User: A tyrosine on one helix of the target stands at the centre of this site, between lysines and a strand that carries an isoleucine. The target is conserved virulence factor B from Bacteroidota, possibly just one domain of it, and the binder is a 76-residue minibinder. What makes a binder better here?
Target sequence: MTGYVKNIREDMGLDLSLQKIGIQHLVDTTDKVLDYLQKNEGVLALTDDSTPEEIKKKLNMSKKAFKKSIGILYKQRMIRIEKDGVYLV
Starting binder sequence: SELRRKVYRVLERYRRYFGDGSQDRQYNFFINSILDDEDETREELRDYVEILVDIAEDAIEEGIAEEFVEELRRLF

Structure prediction before any mutation:
């Protein structure tokens, strides 16, 4: 089960994504999520069921931006998603 | 969009292979993101699909994962 070969696909550096439409906004919101995790012992008590109000309150961002930021961090292997929240790996 | 719905149907069909653990929860998070974003671009949809493929390749048997990837690849 551990014998898989992980292709480090493309997406090497954060700099590569700064040029895409809307990328500067996603970099800001992704940094907010990471900053929150680092300041709260690696835990963010938000899920896909969290309301937009809860997300706005904790992170000052839309639910859409939150989910996309989580996708970016997951793709970078920096978080895991659990039933009760998001965790720094 | 019609592409989004086709993608979602494939994702739901393969869901039963993930069990009830952490990988199932991650899979569901990103499936629901596809459902919630009706205005997503083709590229945004592809980004979510890549995450879901990655989860599936870690979570399910390689032969089944290969079929899953092939079905999704045909849509794009």
């Amino acid at each position: 089960m551990t014998g898989y070969v992980k292709n480090i696909r493309e997406d090497m550096g954060l700099d590569l994504s700064l040029q895409k439409i809307g990328i500067q906004h996603l970099v800001d919101t992704t940094d907010k999520v990471l900053d929150y995790l680092q300041k709260n012992e690696g835990v963010l008590a938000l899920t896909d069921d969290s309301t937009p109000e809860e997300i706005k309150k904790k992170l000052n961002m839309s639910k859409k931006a939150f989910k996309k930021s989580i996708g970016i961090l997951y793709k970078q292997r920096m978080i895991r998603i659990e039933k009760d929240g998001v965790y720094l790996v | 969009s019609e592409l989004r719905r086709k993608v979602y149907r494939v994702l739901e069909r393969y869901r039963r292979y993930f069990g009830d653990g952490s990988q199932d929860r991650q899979y569901n998070f990103f499936i629901n993101s596809i459902l919630d974003d009706e205005d997503e671009t083709r590229e945004e949809l592809r980004d979510y699909v890549e995450i879901l493929v990655d989860i599936a390749e870690d979570a399910i048997e390689e032969g089944i994962a290969e079929e899953f990837v092939e079905e999704l690849r045909r849509l794009f």

Reply: The tyrosine is the target's Y74. Around it lie I70, G71 and I81, which offer a greasy surface, and K64, K67, K68, K75 and R77, which offer positive charge. The binder answers with two helices: helix 2 brings F29 and F30, and helix 3 brings I51, I55 and several acids. All structures and outcomes here are computed expectations from a prediction model, not measurements, and real binding may differ.

User: Start with a substitution on helix 2, N28D. What does N28 do?

Reply: In the parent sequence, N28 has no steady contact with the target. The trial is predicted to be neutral, so N28 stays. The new D28 only grazes the target's D48, and so slight a contact probably carries little weight.

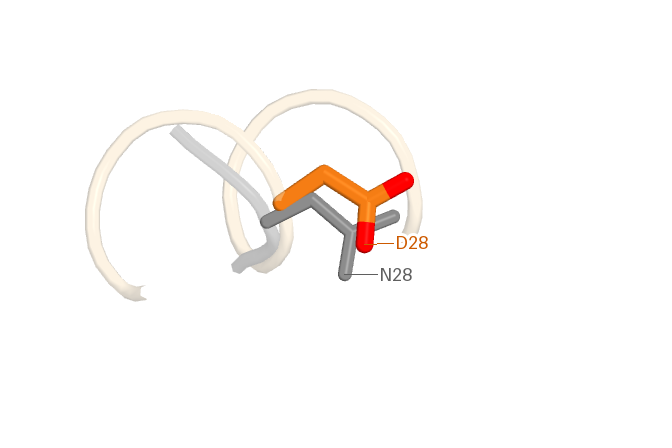
Close-up of N28D, with the old side chain gray and the new one orange; no target residue is close enough to be drawn in blue. Here and below, any dashes link polar atoms that lie close in one sampled model; some don't hold up in repeat predictions, and the text doesn't count them.

User: On helix 3, how does D54M do?

Reply: D54 forms a salt bridge with the target's R77. Even so, the modelled interface improves without it, and M54 joins the parent sequence. M54 lies against the target's K75, while binder F29 gains contact with T47 and E44 with K68. A likely reason is that a long, greasy side chain covers more of this surface than a short acid does.

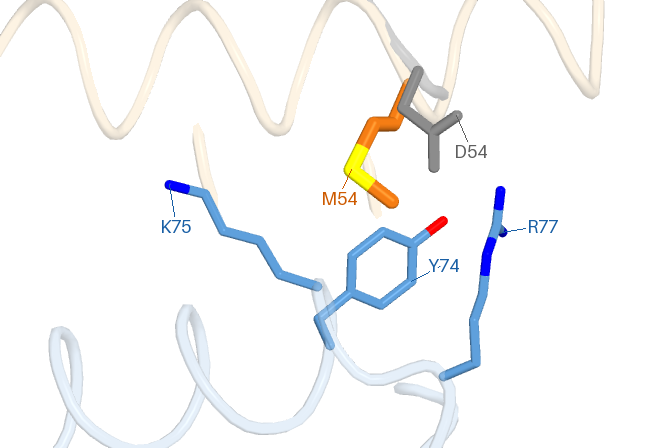
Close-up of D54M beside target residues Y74, K75 and R77.

User: Now two helix 2 substitutions together, R25A and I31L. R25 looks useful, doesn't it?

Reply: R25 packs against the target's E82 and K83 and pairs with E82 in a salt bridge; I31 has no steady target contact. The pair ranks better than the parent sequence, and both changes are kept. A25 still rests on E82 and K83, though the salt bridge is gone. Elsewhere, the backbone of D20 gains a hydrogen bond to K83, and M54 reaches Y74. Those gains may outweigh the lost charge pair, but the trial can't say which substitution matters.

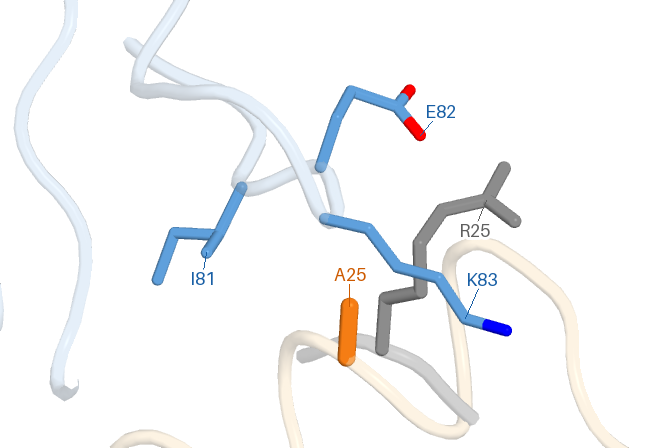
Close-up of R25A beside target residues I81, E82 and K83.

User: What about I51P, in the middle of helix 3?

Reply: I51 packs against the target's G71, Y74 and K75. The substitution is expected to hurt, so I51 remains. P51 keeps Y74 and K75 but loses G71, and the D20 backbone bond to K83 disappears as well. Proline generally disfavors the middle of a helix, which may be part of the cause.

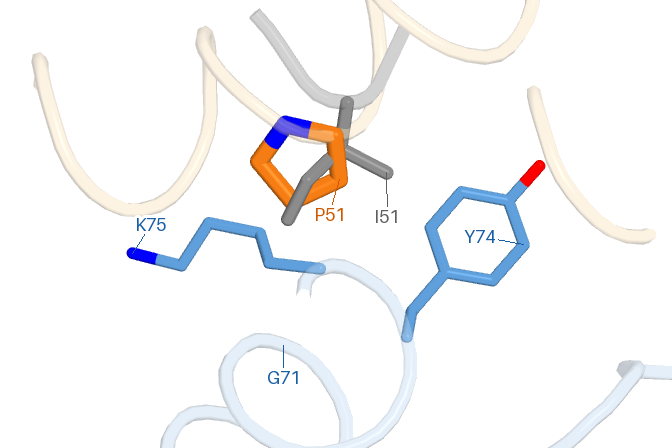
Close-up of I51P beside target residues G71, Y74 and K75.

User: Try three at once: Q26F on helix 2, with Y48E and I51Q on helix 3.

Reply: Q26 packs on the target's Y74 and I81, and its side chain hydrogen-bonds to the backbone of I81. Y48 just brushes K67 and K68, and I51 covers G71, Y74 and K75. Together the changes are predicted to be severely damaging, and none is kept. The model finds no reliable placement for this variant, so there are no new contacts to read. Putting polar Q51 where a greasy residue sits could contribute, but the three effects can't be separated.

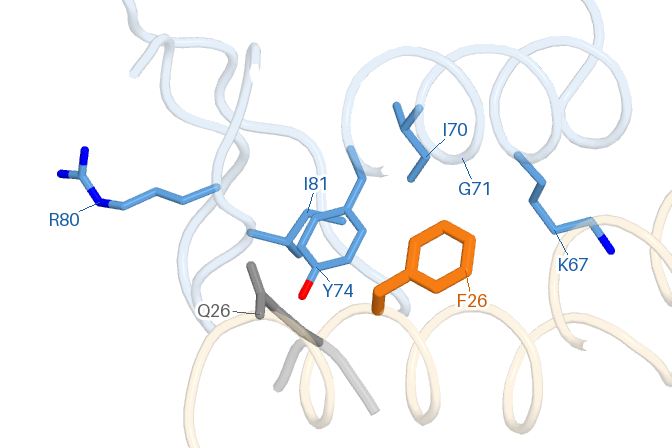
Close-up of Q26F beside target residues K67, I70, G71, Y74, R80 and I81.

User: E44Y and M54E, both on helix 3?

Reply: E44 makes salt bridges with the target's K64 and K68 and packs on K68; M54 packs on Y74, K75 and R77. The predicted effect is strongly negative, and the parent sequence stands. Y44 hardly meets K68. E54 gains a salt bridge with R77 but gives up its packing, and binder D58 loses its own bridge to R77. Losing an acid that faces two lysines is a plausible cost, as is losing the greasy M54.

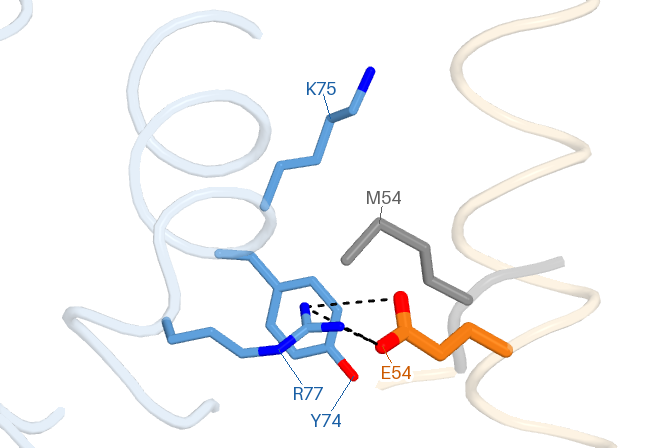
Close-up of M54E beside target residues Y74, K75 and R77.

User: Next, D20N in the loop before helix 2, with Q26A and I34V on the helix itself.

Reply: D20's backbone hydrogen-bonds to the target's K83. Q26 packs on Y74 and I81 and bonds to the backbone of I81, while I34 has no steady contact. This trio is predicted to be advantageous, and all three enter the parent sequence. A26 still packs on Y74 and I81 without the hydrogen bond, N20 has only a faint contact with K83, and A25 now reaches I81. A small residue seems to be enough at 26, though the gain belongs to the set.

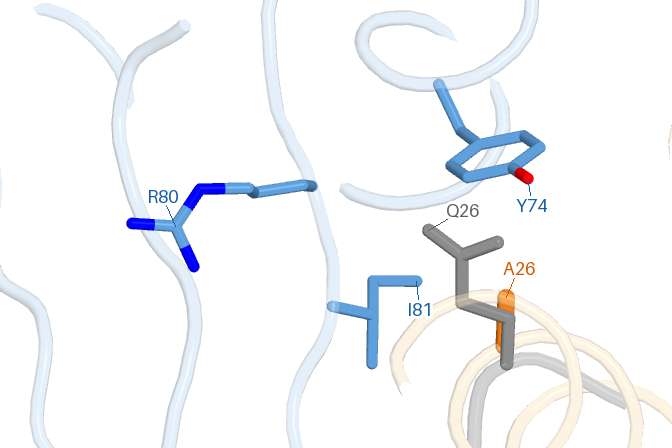
Close-up of Q26A beside target residues Y74, R80 and I81.

User: S22F at the start of helix 2, plus M54Q on helix 3?

Reply: S22 hydrogen-bonds to E82 and to the backbone of I81, both on the target; M54 packs on Y74, K75 and R77. The modelled interface deteriorates sharply, so both residues stay. No dependable pose emerges to show new contacts. F22 can't replace the hydrogen bonds of a serine side chain, and Q54 is more polar than methionine; either could matter.

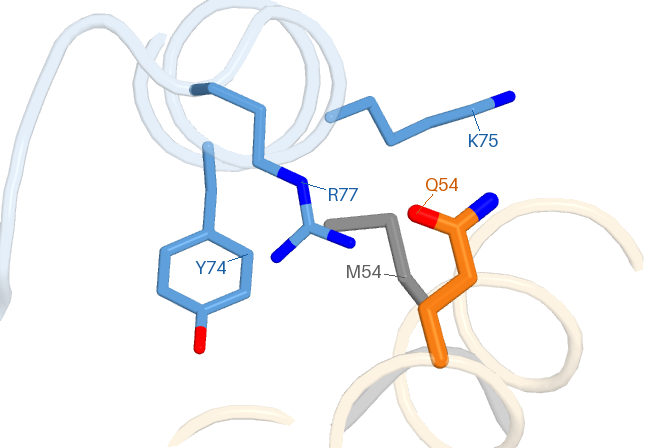
Close-up of M54Q, laid onto the earlier design's pose, beside target residues Y74, K75 and R77.

User: And G21K, A26M and M54Y together?

Reply: G21, in the loop, only skims the target's E82. A26 packs on Y74 and I81, and M54 on Y74, K75 and R77. The combination ranks far worse and is dropped. Again the binder's placement is unresolved. Both A26M and M54Y add bulk where the parent sequence already packs, so crowding is possible, but no single change can be blamed.

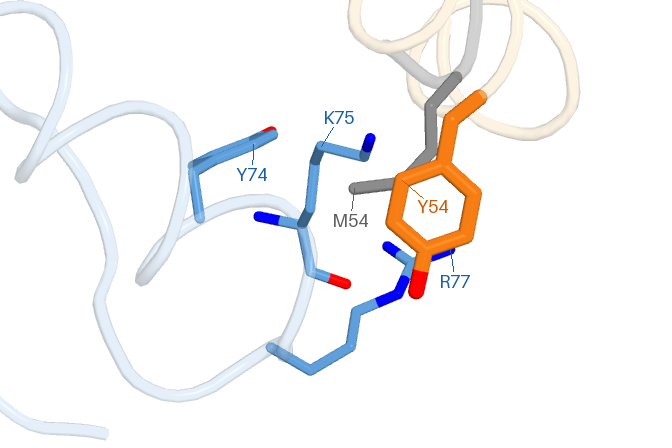
Close-up of M54Y, laid onto the earlier design's pose, beside target residues Y74, K75 and R77.

User: What if the two phenylalanines of helix 2 change, F29L and F30M, along with E44D on helix 3?

Reply: F29 packs on the target's T47, D48, F66, K67, I70 and I81, and F30 on I70, G71, Y74 and I81. E44 bridges K64 and K68. The trio is expected to hurt badly, and the parent sequence is unchanged. L29 keeps only D48 and K67, M30 just grazes K67 and G71, and D44 holds K68 but not K64. N32 does gain packing on D48. The likeliest loss is the broad aromatic cover, with the shorter acid perhaps adding to it.

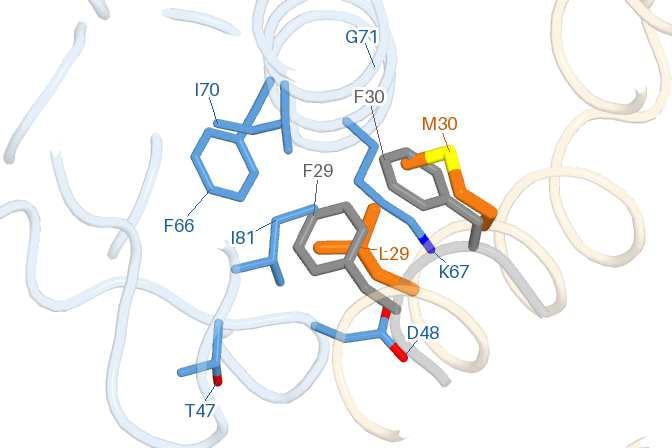
Close-up of F29L and F30M beside target residues T47, D48, F66, K67, I70, G71 and I81.

User: The parent sequence has changed since I51P came up. Does it fare differently now?

Reply: I51 still packs on the target's G71, Y74 and K75. The substitution ranks worse here too, and I51 stays. P51 retains only K75, and A25 loses I81. As before, a proline within the helix and a smaller greasy contact are the plausible causes.

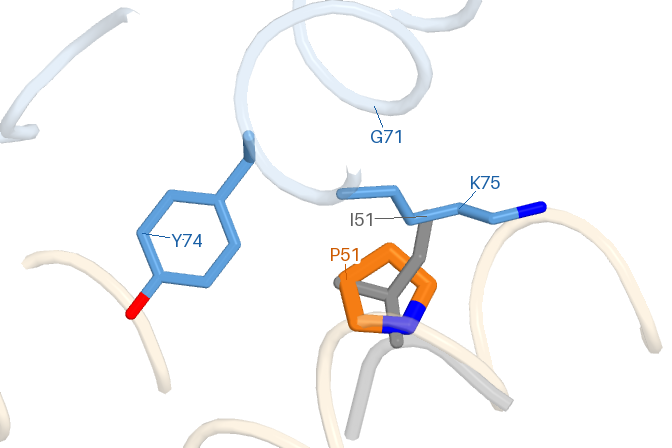
Close-up of I51P beside target residues G71, Y74 and K75.

User: Q23A on helix 2 with E62P on helix 4?

Reply: Neither Q23 nor E62 has a steady target contact. Still, the pair is predicted to help, and both changes are carried forward. A23 and P62 don't touch the target either, and A25 loses its packing on I81. The contacts don't explain this gain; an effect on the binder's own fold is possible but not shown.

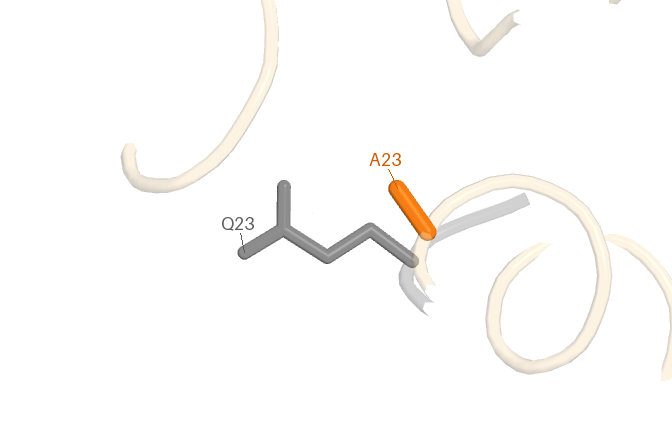
Close-up of Q23A, with no target residue close enough to be drawn.

User: D24G on helix 2 and D47L on helix 3?

Reply: Neither aspartate steadily touches the target. The double substitution is tolerated but brings no clear gain, so it isn't adopted. L47 lightly meets K68 and K75; D37 gains a salt bridge with K68 while E44 loses its own. One acid taking over from another may leave the balance of charge much as it was.

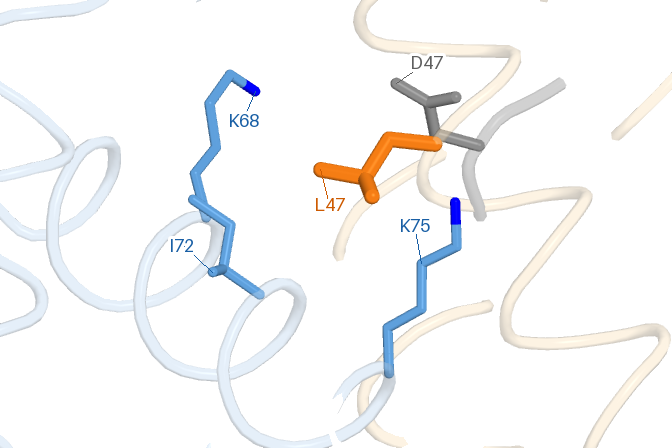
Close-up of D47L beside target residues K68, I72 and K75.

User: E70R, on helix 4?

Reply: E70 has no steady contact with the target. The predicted effect is negligible, and E70 remains. R70 makes no steady contact either, so even a reversal of charge seems to matter little this far from the interface.

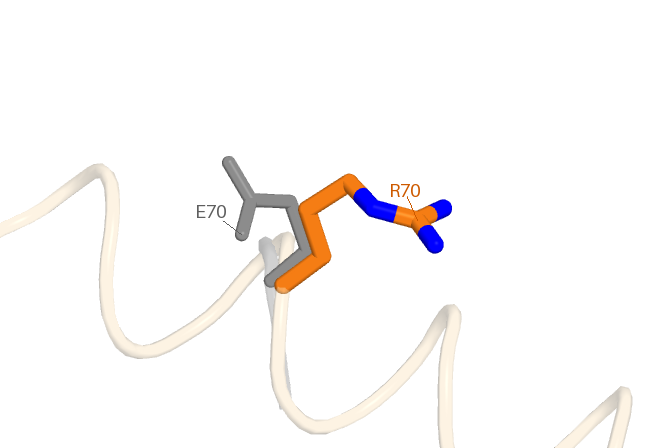
Close-up of E70R, with no target residue close enough to be drawn.

User: S22R and F29V on helix 2, with E44R on helix 3?

Reply: S22 hydrogen-bonds to the target's E82. F29 covers T47, D48, F66, K67, I70 and I81, and E44 pairs with K64 and K68. This set is predicted to be highly damaging and is rejected, with no trustworthy pose to inspect. R44 would set positive charge against two lysines, and V29 is much smaller than phenylalanine; both are reasonable suspects.

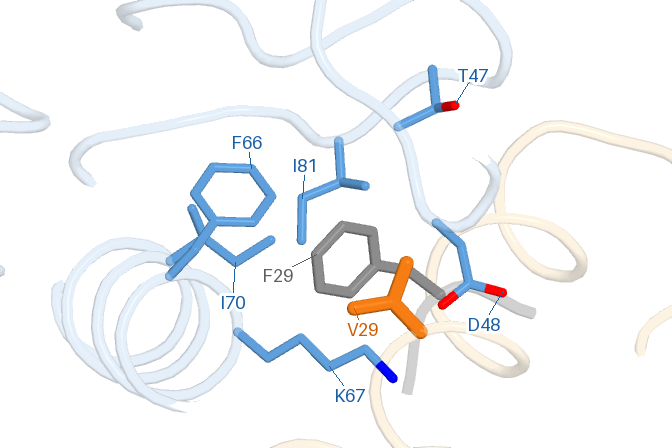
Close-up of F29V beside target residues T47, D48, F66, K67, I70 and I81.

User: Would a larger aromatic suit position 30? Take F30W alone.

Reply: F30 packs on the target's I70, G71, Y74 and I81. Tryptophan ranks worse, so F30 is kept. W30 still meets I70, G71 and I81 but loses Y74, and A26 loses I81. New polar links, S33 to K67 and D47 to K75, don't make up for it. The bulkier ring probably fits less well here.

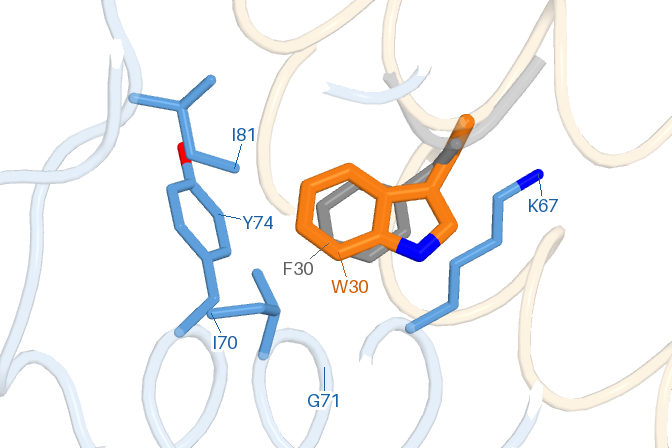
Close-up of F30W beside target residues K67, I70, G71, Y74 and I81.

User: R16H, on helix 1?

Reply: R16 has no steady target contact. The change makes no real difference to the prediction, and R16 stays. H16 doesn't touch the target either, which fits the flat result.

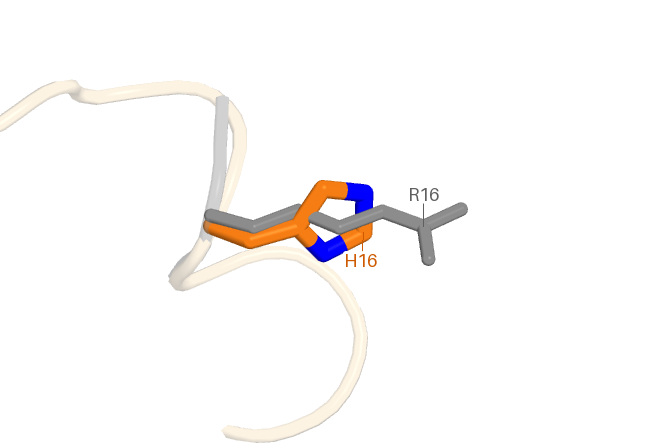
Close-up of R16H, with no target residue close enough to be drawn.

User: F30S and S33Q on helix 2, with I55Q on helix 3?

Reply: F30 packs on I70, G71, Y74 and I81, S33 on K67, and I55 on Y74, all on the target. The modelled interface collapses in rank, and the parent sequence holds. No stable placement is predicted. Two greasy residues become polar at once, which probably strips cover from Y74, though their shares can't be divided.

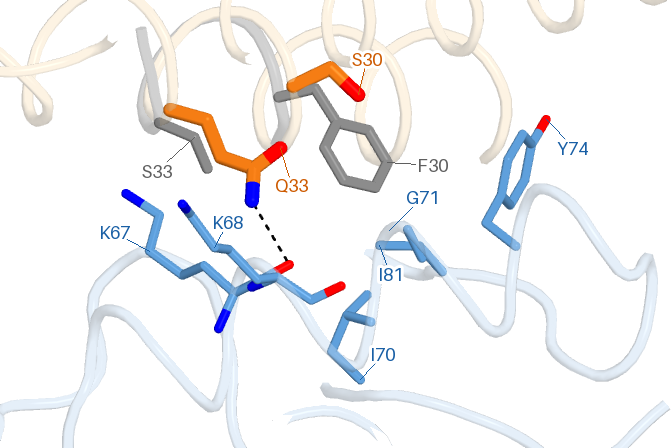
Close-up of F30S and S33Q beside target residues K67, K68, I70, G71, Y74 and I81.

User: Which sequence comes out best overall?

Reply: It is the parent sequence with D20N, Q23A, R25A, Q26A, I31L, I34V, D54M and E62P all in place, and it is predicted to rank far better than the start.
Best binder sequence: SELRRKVYRVLERYRRYFGNGSADAAYNFFLNSVLDDEDETREELRDYVEILVMIAEDAIEPGIAEEFVEELRRLF

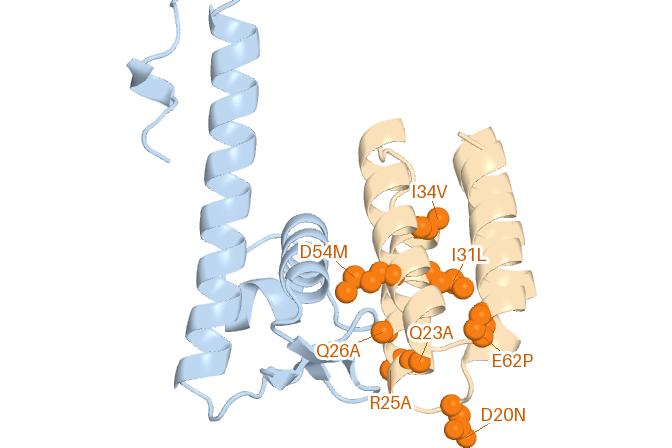
The whole final complex, with the target pale blue, the binder pale orange, and the side chains that differ from the start shown as orange spheres.

User: So what does this target want from a binder?

Reply: The predictions favor a greasy core around Y74, ringed by acids. At 30, phenylalanine is the best choice tried: tryptophan alone ranks worse, and methionine and serine fail in combinations. At 29, phenylalanine also looks important, though leucine and valine are tested only alongside other changes. Position 51 wants isoleucine, not proline, and 54 wants methionine, which beats aspartate on its own; glutamate, glutamine and tyrosine there appear only in failing sets.

Small residues seem to suit 25 and 26, and S22 is best left alone, again judging from grouped changes. At 44, keep glutamate facing K64 and K68, since tyrosine, aspartate and arginine all occur in poor combinations. E50 and D58 also pair with K75 and R77, but neither is tested.

Avoid proline within helix 3, polar residues in the greasy core, and positive charge facing the lysines. Away from the interface, single changes at 16 and 70 hardly matter, yet the gain from Q23A with E62P shows that contacts don't account for everything.